Researcher: The target is an unannotated protein from an Actinomycetes bacterium, possibly just one domain of it: MDIDAVTGDRRAAASIQIETRGALNDVDEIAGIPGVDLLFVGPLDLSYALGIPRQFDHPEFLDALDTVITAGRKAGVPTGILAPTVDAARAYRARGFQFIALSSDSVLLATTIQASVAALTADEQ

The starting antibody Fv, with its heavy (HC) and light (LC) chains each numbered sequentially, is: VH: QVQLQQSGAELARPGASVKLSCKASGYTFTDYGMQWLKQRPGQGLEWIGAIQISLNLPKFTQKFKDKATLTADKSSTTAYMQLSSLASEDSAVYYCARLRPKDKAFAYWGQGTTLTVSS VL: QAVVTQESALTTSPGETVTLTCRSSTGAVDDDNYANWVQEKPDHLFTGLIGGTSTRLPGVPARFSGSLIGDKAALIITGAQTEDEAIYFCALAYSGAWVFGGGTKLTVL

A model of the two together, with the target as the first chain:
């Protein structure tokens, strides 16, 4: 991810993905870089970087999330995370993330189609 | 064990550029940043900046933002600092150092590279 | 830019307790400054002693301790030894950038 140059009388916004052990270790320093406006976590990539792939309830994974949230709070930079389900989104929001991205577009579309089909078939019964 | 091996002494003319290196070993290079410091004779230490290696994000003090360029080569586990438009005040010993993440201790130091800028 | 201030020189004797201080121009030093103490011995031999205000690095003798005292960071050497004669630098972090003090030359005689 590139940090865009400040232009004219305002600066460009930048989102930095915290998805490697190096970015996690340096998250306070990253949050302090001028032009960084969002710290974002992809939980899958972060879990792989920590050597605990897909173990989203693992204490080390949850500690990493808290590390990012704390760094953002100290620097006044909002934090966000990708959530695969509404239940995960609620948990991440409660933990302190300000921006929650739900699922990829393909998963959201499939979920919406399934809900629509279920609604139509329930009316036939 | 963690080691930071810096390049050898440099002699340069005013107006030239020089590129100093810091070869890291004994740890996963992309898991940590690299700090750079300057010490003039009889002076204290001065922090120049650091590079966050996994994302290739350098940060500098205002004093050095137009003097220094920080880069890293992940395949050779080597960090670099290029100094441009050399002047006599750039004569110093330059250090690379690595922090421990949680307490941010300056735990690991390179041996230093002496730069002499002479006319 | 912040200025970090240390005593320029201190003299002590073997066995005495000596305290070196580290002041920030921006206000009271706290744990978010991650106060560091670094020892310099001849010929540019740098050794990290303390980070995160009070965390002693491995191999550093127990007579070295770090703390916050009032609004400053402090390095306390309890029972100074002749080999402790050195220059001691304090460094404070400000939003991921570091500022070093001018160093304190400690003489032990």
């Amino acid at each position: 991810m590139d940090i865009d140059a400040v232009t004219g009388d305002r600066r460009a916004a930048a989102s930095i993905q915290i998805e490697t052990r190096g970015a996690l270790n340096d998250v306070d320093e990253i949050a302090g870089i001028p032009g960084v406006d969002l710290l974002f976590v992809g939980p899958l990539d972060l879990s792989y970087a920590l050597g605990i792939p897909r173990q989203f309830d693992h204490p080390e994974f949850l500690d990493a999330l808290d590390t990012v949230i704390t760094a953002g709070r100290k620097a006044g930079v909002p934090t966000g995370i990708l959530a695969p389900t509404v239940d995960a989104a609620r948990a991440y929001r409660a933990r302190g993330f300000q921006f929650i991205a739900l699922s990829s577009d393909s998963v959201l579309l499939a979920t919406t189609i399934q809900a629509s089909v279920a609604a139509l078939t329930a009316d036939e019964q | 064990q963690v080691q930071l091996q810096q390049s050898g002494a440099e002699l340069a003319r005013p107006g030239a550029s020089v590129k100093l290196s810091c070869k890291a070993s004994g740890y996963t290079f992309t898991d940590y940043g690299m700090q750079w410091l300057k010490q003039r004779p009889g002076q204290g230490l001065e922090w120049i900046g650091a590079i966050q290696i996994s994302l290739n994000l350098p940060k500098f003090t205002q004093k050095f933002k137009d003097k220094a360029t920080l880069t890293a080569d992940k395949s050779s586990t080597t960090a670099y600092m290029q100094l441009s438009s050399l002047a006599s005040e750039d004569s110093a010993v330059y250090y690379c150092a690595r922090l421990r993440p949680k307490d941010k201790a300056f735990a690991y130091w390179g041996q230093g590279t002496t730069l002499t800028v002479s006319s | 830019q912040a200025v970090v201030t240390q005593e320029s020189a201190l003299t002590t004797s073997p066995g005495e307790t000596v305290t070196l201080t580290c002041r920030s121009s921006t206000g009271a030093v706290d744990d978010d400054n991650y106060a560091n103490w670094v020892q310099e011995k001849p010929d540019h031999l740098f050794t990290g002693l303390i980070g995160g205000t009070s965390t002693r690095l491995p191999g550093v003798p127990a007579r070295f301790s770090g703390s916050l005292i009032g609004d400053k960071a402090a390095l306390i050497i309890t029972g100074a030894q002749t080999e402790d004669e050195a220059i001691y630098f304090c460094a404070l972090a400000y939003s991921g950038a570091w500022v070093f003090g001018g160093g304190t030359k400690l003489t032990v005689l």

Modeller: All structures and outcomes here are a model's predictions, plausible but not measured.

Researcher: LC Y34 hydrogen-bonds to the target's K74. Does LC Y34F bind more tightly or more loosely?

Modeller: Neither; predicted binding is about the same, so the parent sequence stays. Phenylalanine only grazes the target's D28 and K74, suggesting the lost hydrogen bond is worth little.

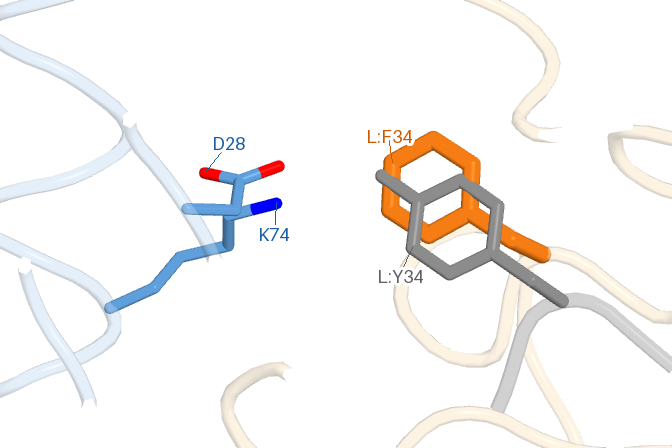
LC Y34F, old side chain gray and new orange, with the target's D28 and K74 in blue. These views use one predicted model apiece and draw its polar contacts as dashes; only those that persist from model to model count as bonds in the text.

Researcher: HC L55 brushes the target's I16, Q17, A23 and I30, while HC K104 forms salt bridges with its D28 and E29. Would HC L55I with K104G raise or lower binding?

Modeller: Lower it sharply, the model predicts, and no reliable pose emerges. Removing the positive charge beside those acids is a plausible cause, though isoleucine may contribute.

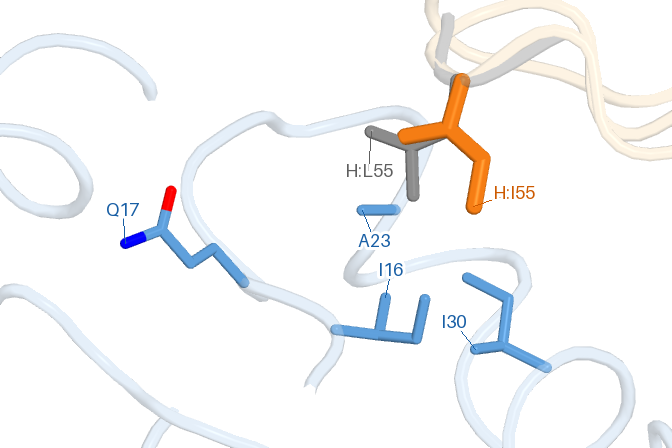
HC L55I, overlaid on the parent's pose, with target I16, Q17, A23 and I30.

Researcher: HC G33 lies lightly against the target's D26, and LC G96 against its E29. Is HC G33R with LC G96Y bad news?

Modeller: Yes, predicted binding collapses, and the placement becomes uncertain. Either glycine may sit where a large side chain has no room.

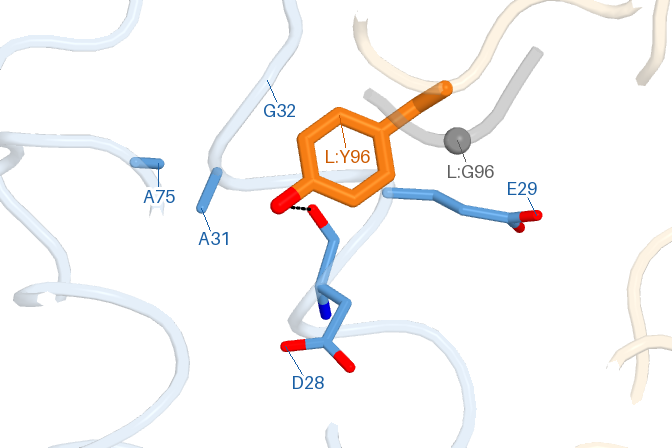
LC G96Y with target D28, E29, G32 and A75.

Researcher: HC D31 rests on the target's R21, and its backbone hydrogen-bonds to N25. How would HC D31R fare together with LC G96I, again beside the target's E29?

Modeller: Likely far worse than the parent, with no dependable pose. Arginine could repel R21, or isoleucine could crowd E29.

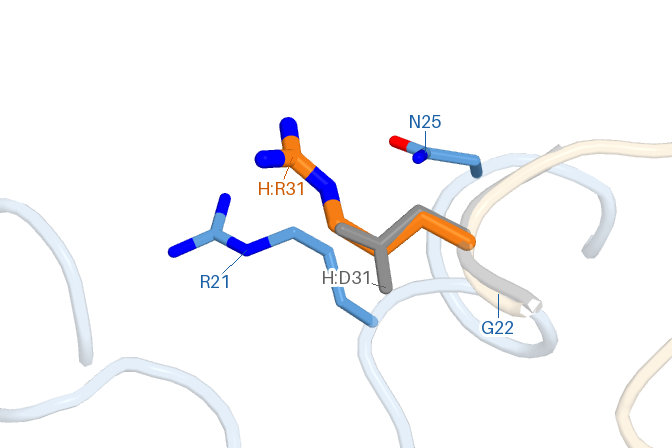
HC D31R, overlaid on the parent's pose, with target R21, G22 and N25.

Researcher: LC D32 forms a salt bridge with the target's K74, as HC K104 does with its D28 and E29. Is binding tighter or looser with HC K104R and LC D32Y?

Modeller: Much looser in the prediction, which cannot settle on a pose. Tyrosine gives up a charge pair, while arginine keeps the charge but changes its shape. Either could be responsible.

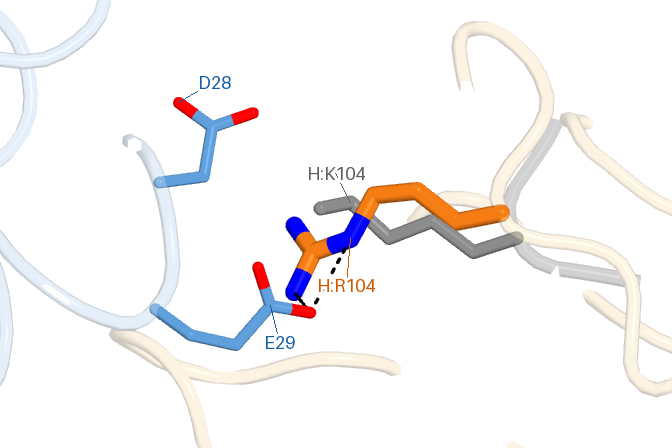
HC K104R with target D28 and E29.

Researcher: HC S54 hydrogen-bonds to the target's T20, and HC L55 skims the mostly nonpolar patch around its A23 and I30. Would HC S54W with L55K raise or lower binding?

Modeller: Lower it greatly, most likely; the pose is again unresolved. Tryptophan may be too big for serine's place, and lysine brings charge to a greasy surface.

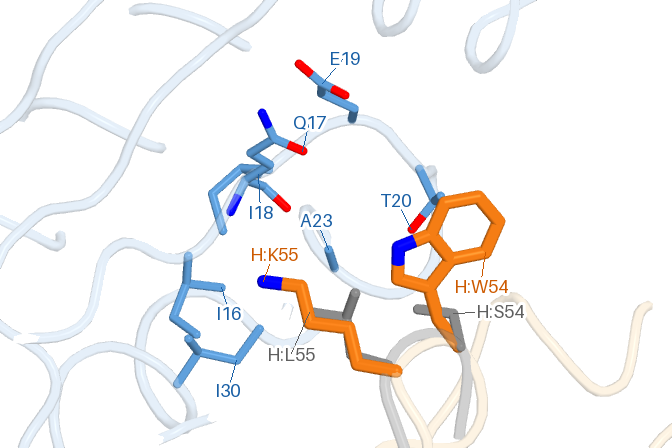
HC S54W and L55K, overlaid on the parent's pose, with target I16, T20, A23 and I30.

Researcher: HC Y32 grazes the target's G22, N25 and D26, and LC S95 its G32. Is HC Y32H with LC S95V bad news?

Modeller: No, it's good news for predicted binding, and this becomes the parent sequence. Histidine stays lightly against N25 and D26, while valine packs against the target's A75. That nonpolar contact may explain the gain, though neither substitution appears alone.

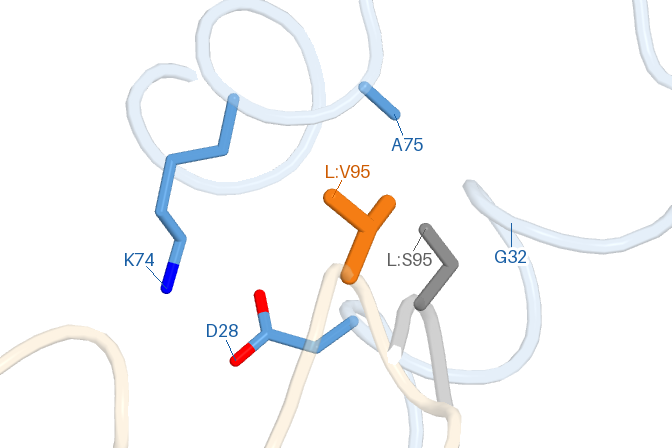
LC S95V with target D28, G32, K74 and A75.

Researcher: HC Q52 hydrogen-bonds to the target's G22 backbone and D26, and packs against D26 and I30. HC L57 lies on its I30 and I33. How would HC Q52W with L57F fare?

Modeller: Likely far worse, with no trustworthy pose. Tryptophan cannot reproduce glutamine's hydrogen bonding, and the added rings may overcrowd this stretch of helix.

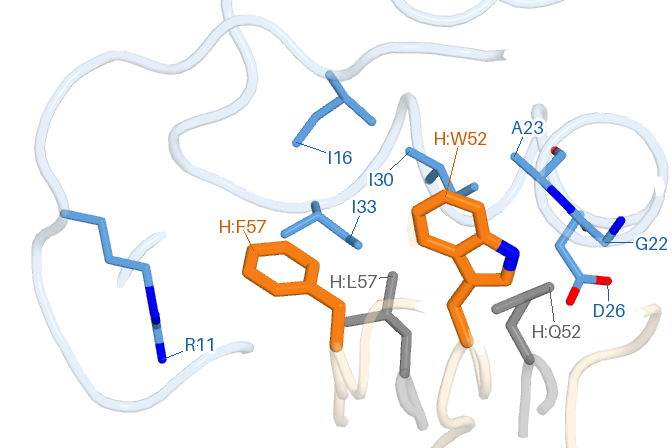
HC Q52W and L57F with target G22, D26, I30 and I33.

Researcher: HC S54 still hydrogen-bonds to the target's T20, and HC P58 just reaches its I33. Does HC S54D with P58T bind more tightly or more loosely?

Modeller: More tightly, by prediction, so both carry forward. Aspartate keeps the hydrogen bond and also packs against T20, while threonine stays marginal at I33. A snugger fit at T20 could help, as could freeing the loop from proline.

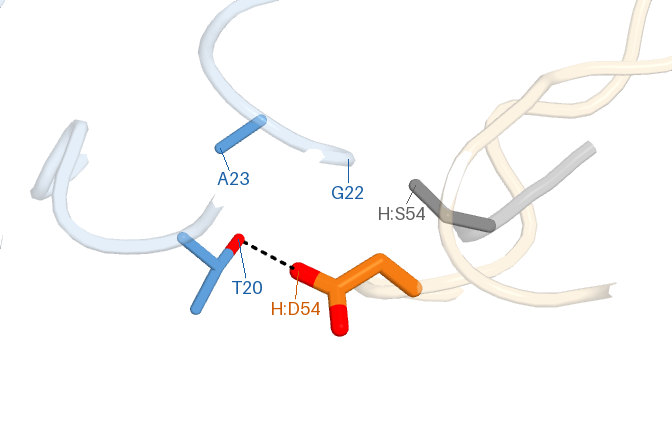
HC S54D with target T20, G22 and A23.

Researcher: LC Y34 retains its hydrogen bond to the target's K74. Would LC Y34M raise or lower binding?

Modeller: Raise it, the model predicts, making this the parent sequence. Methionine hardly meets K74, but the heavy chain's contacts shift. HC K102 gains a hydrogen bond to the target's T67, and HC K104 trades its D28 salt bridge for a hydrogen bond to the target's N25 backbone. Since phenylalanine made no difference, replacing the ring with a flexible chain may be what lets the interface resettle.

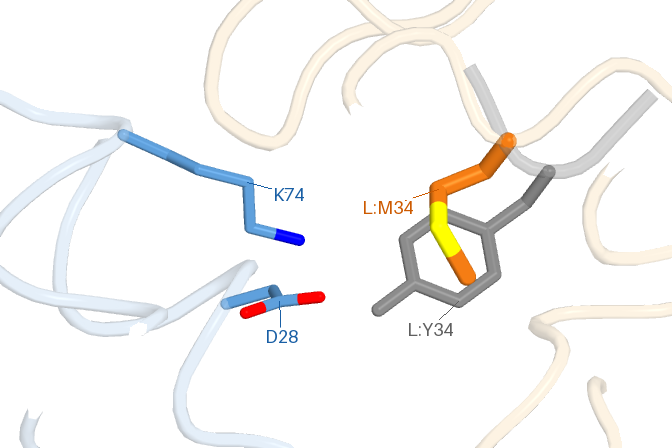
LC Y34M with target D28 and K74.

Researcher: HC D31 contacts the target's R21 and N25, and HC L99 brushes its E29. Is HC D31N with L99S bad news?

Modeller: Neither good nor bad in the prediction, so the parent stays. Asparagine preserves aspartate's contacts, while serine makes no lasting one. A negative charge seems dispensable here if the shape is kept.

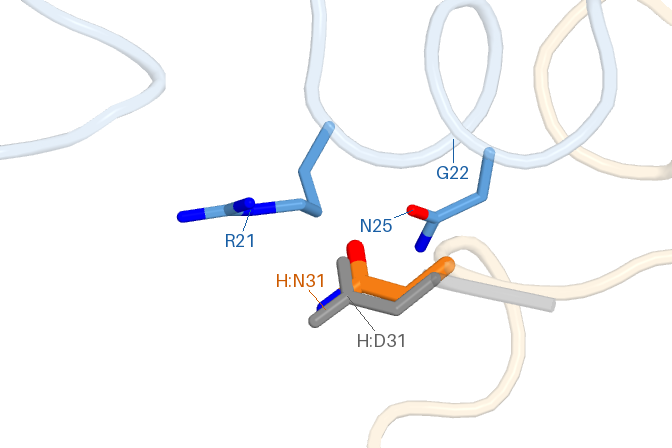
HC D31N with target R21, G22 and N25.

Researcher: HC D54 hydrogen-bonds to the target's T20, and LC G96 grazes its D28 and E29. How would HC D54N with LC G96A fare?

Modeller: Likely on par with the parent, which is kept. Asparagine holds the T20 bond and packs against the target's G22, while alanine rests on E29. Apparently HC 54 needs no charge, and LC 96 has room for a methyl group.

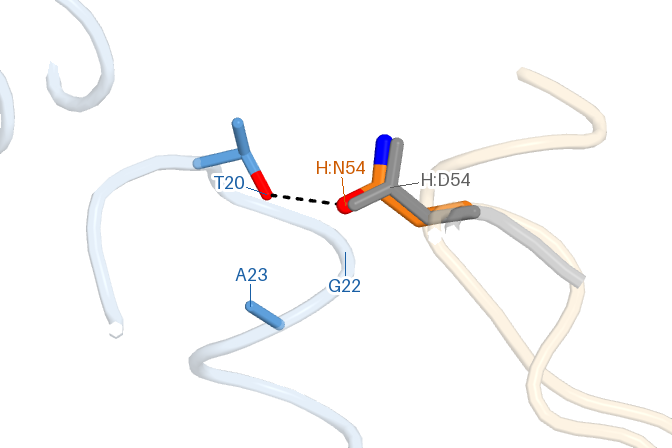
HC D54N with target T20, G22 and A23.

Researcher: HC P101 packs against the target's N25, and HC D31 meets both R21 and N25. Is binding tighter or looser with HC D31E and P101S?

Modeller: Looser, the model predicts. Glutamate keeps aspartate's contacts and serine adds a hydrogen bond to N25, but HC K102 loses its bond to the target's T67. Proline may have braced that loop, or glutamate may be too long.

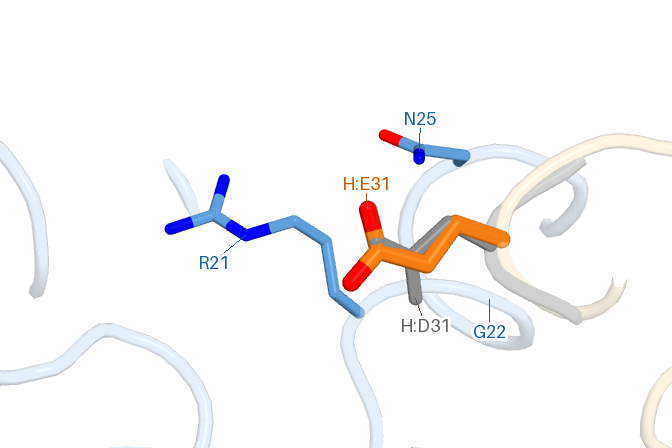
HC D31E with target R21, G22 and N25.

Researcher: HC T58 skims the target's I33, while HC K59 packs against its G32 and hydrogen-bonds to that backbone. Would HC T58W with K59Q raise or lower binding?

Modeller: Neither; predicted binding is about unchanged, and the parent stays. Tryptophan reaches the target's D2 and D4, and HC L57 gains contact with its I3. Glutamine bonds to the target's E29 backbone and packs against I33. This edge seems to accept alternative contacts without rewarding them.

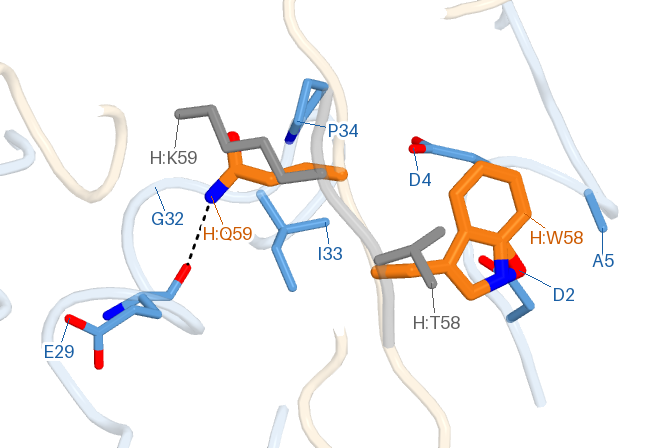
HC T58W and K59Q with target D2, D4, E29, G32 and I33.

Researcher: Is HC D31L alone bad news, given aspartate's contacts with the target's R21 and N25?

Modeller: Yes, predicted binding falls. Leucine keeps those contacts, and HC K104 even regains its salt bridge with the target's D28, so the contacts don't explain the drop. A short polar group may simply suit R21's surroundings better.

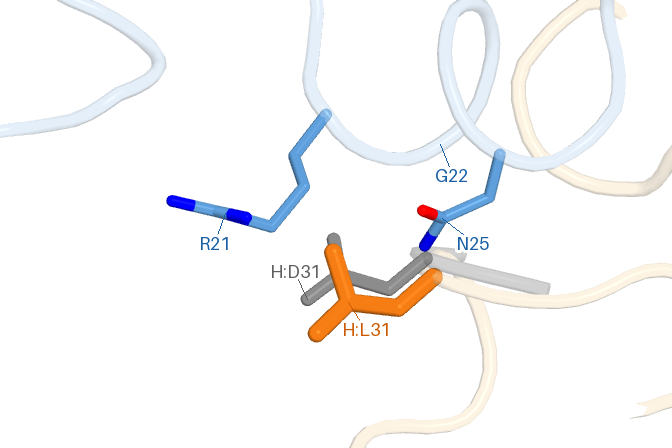
HC D31L with target R21, G22 and N25.

Researcher: LC D32 now forms a salt bridge with the target's R73 and packs against K74. How would LC D32S fare?

Modeller: Likely worse than the parent. Serine still touches K74 but loses the salt bridge. HC K102 also loses its bond to the target's T67, although HC K104 regains the bridge to D28. An acid probably helps anchor this basic patch.

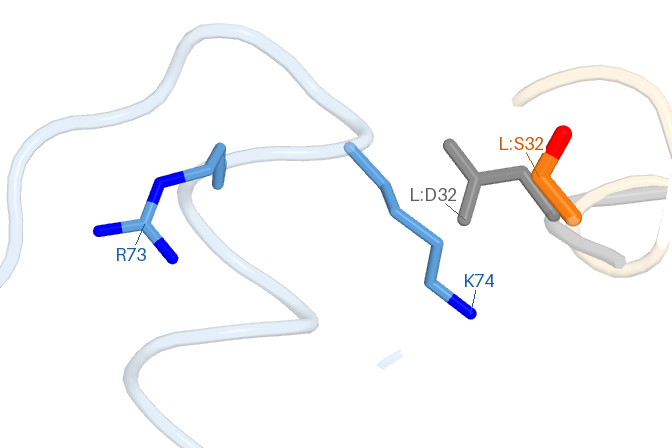
LC D32S with target R73 and K74.

Researcher: Which design comes out best overall?

Modeller: The one carrying HC Y32H, S54D and P58T with LC Y34M and S95V. It is predicted to bind far better than the start, with a confidently modelled interface: VH: QVQLQQSGAELARPGASVKLSCKASGYTFTDHGMQWLKQRPGQGLEWIGAIQIDLNLTKFTQKFKDKATLTADKSSTTAYMQLSSLASEDSAVYYCARLRPKDKAFAYWGQGTTLTVSS VL: QAVVTQESALTTSPGETVTLTCRSSTGAVDDDNMANWVQEKPDHLFTGLIGGTSTRLPGVPARFSGSLIGDKAALIITGAQTEDEAIYFCALAYVGAWVFGGGTKLTVL

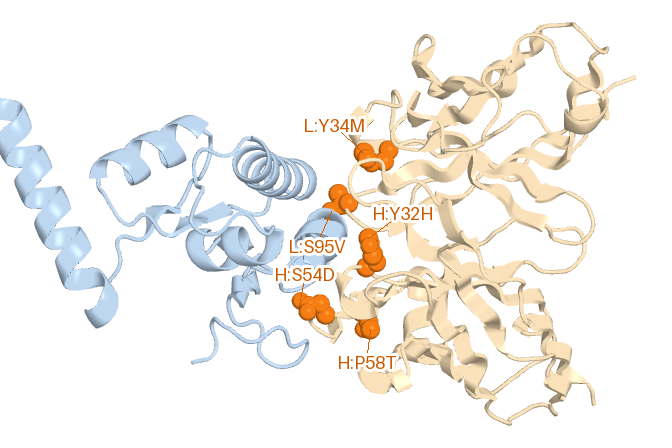
The final complex, target pale blue and binder pale orange, with side chains that differ from the start as orange spheres.

Researcher: What does this target want from a binder?

Modeller: The predictions favor short polar residues, aspartate or asparagine, at HC 31 and HC 54, facing the target's R21 and T20. They favor keeping HC Q52 and G33 for hydrogen bonds to its D26, and HC P101 against its N25. Charges should complement the target: lysines at HC 102 and HC 104 for its D63 and E29, and aspartate at LC 32 for its R73. Modest nonpolar side chains suit HC 57, on the target's I30 and I33, and LC 95, on its A75. At LC 34, methionine is preferred to a ring, while HC 58 and 59 appear adaptable.

Avoid leucine at HC 31 and removing the acid at LC 32. Be wary of replacing HC K104 or adding bulk at HC 33, 52 and 54 or LC 96, though those warnings rest on paired substitutions.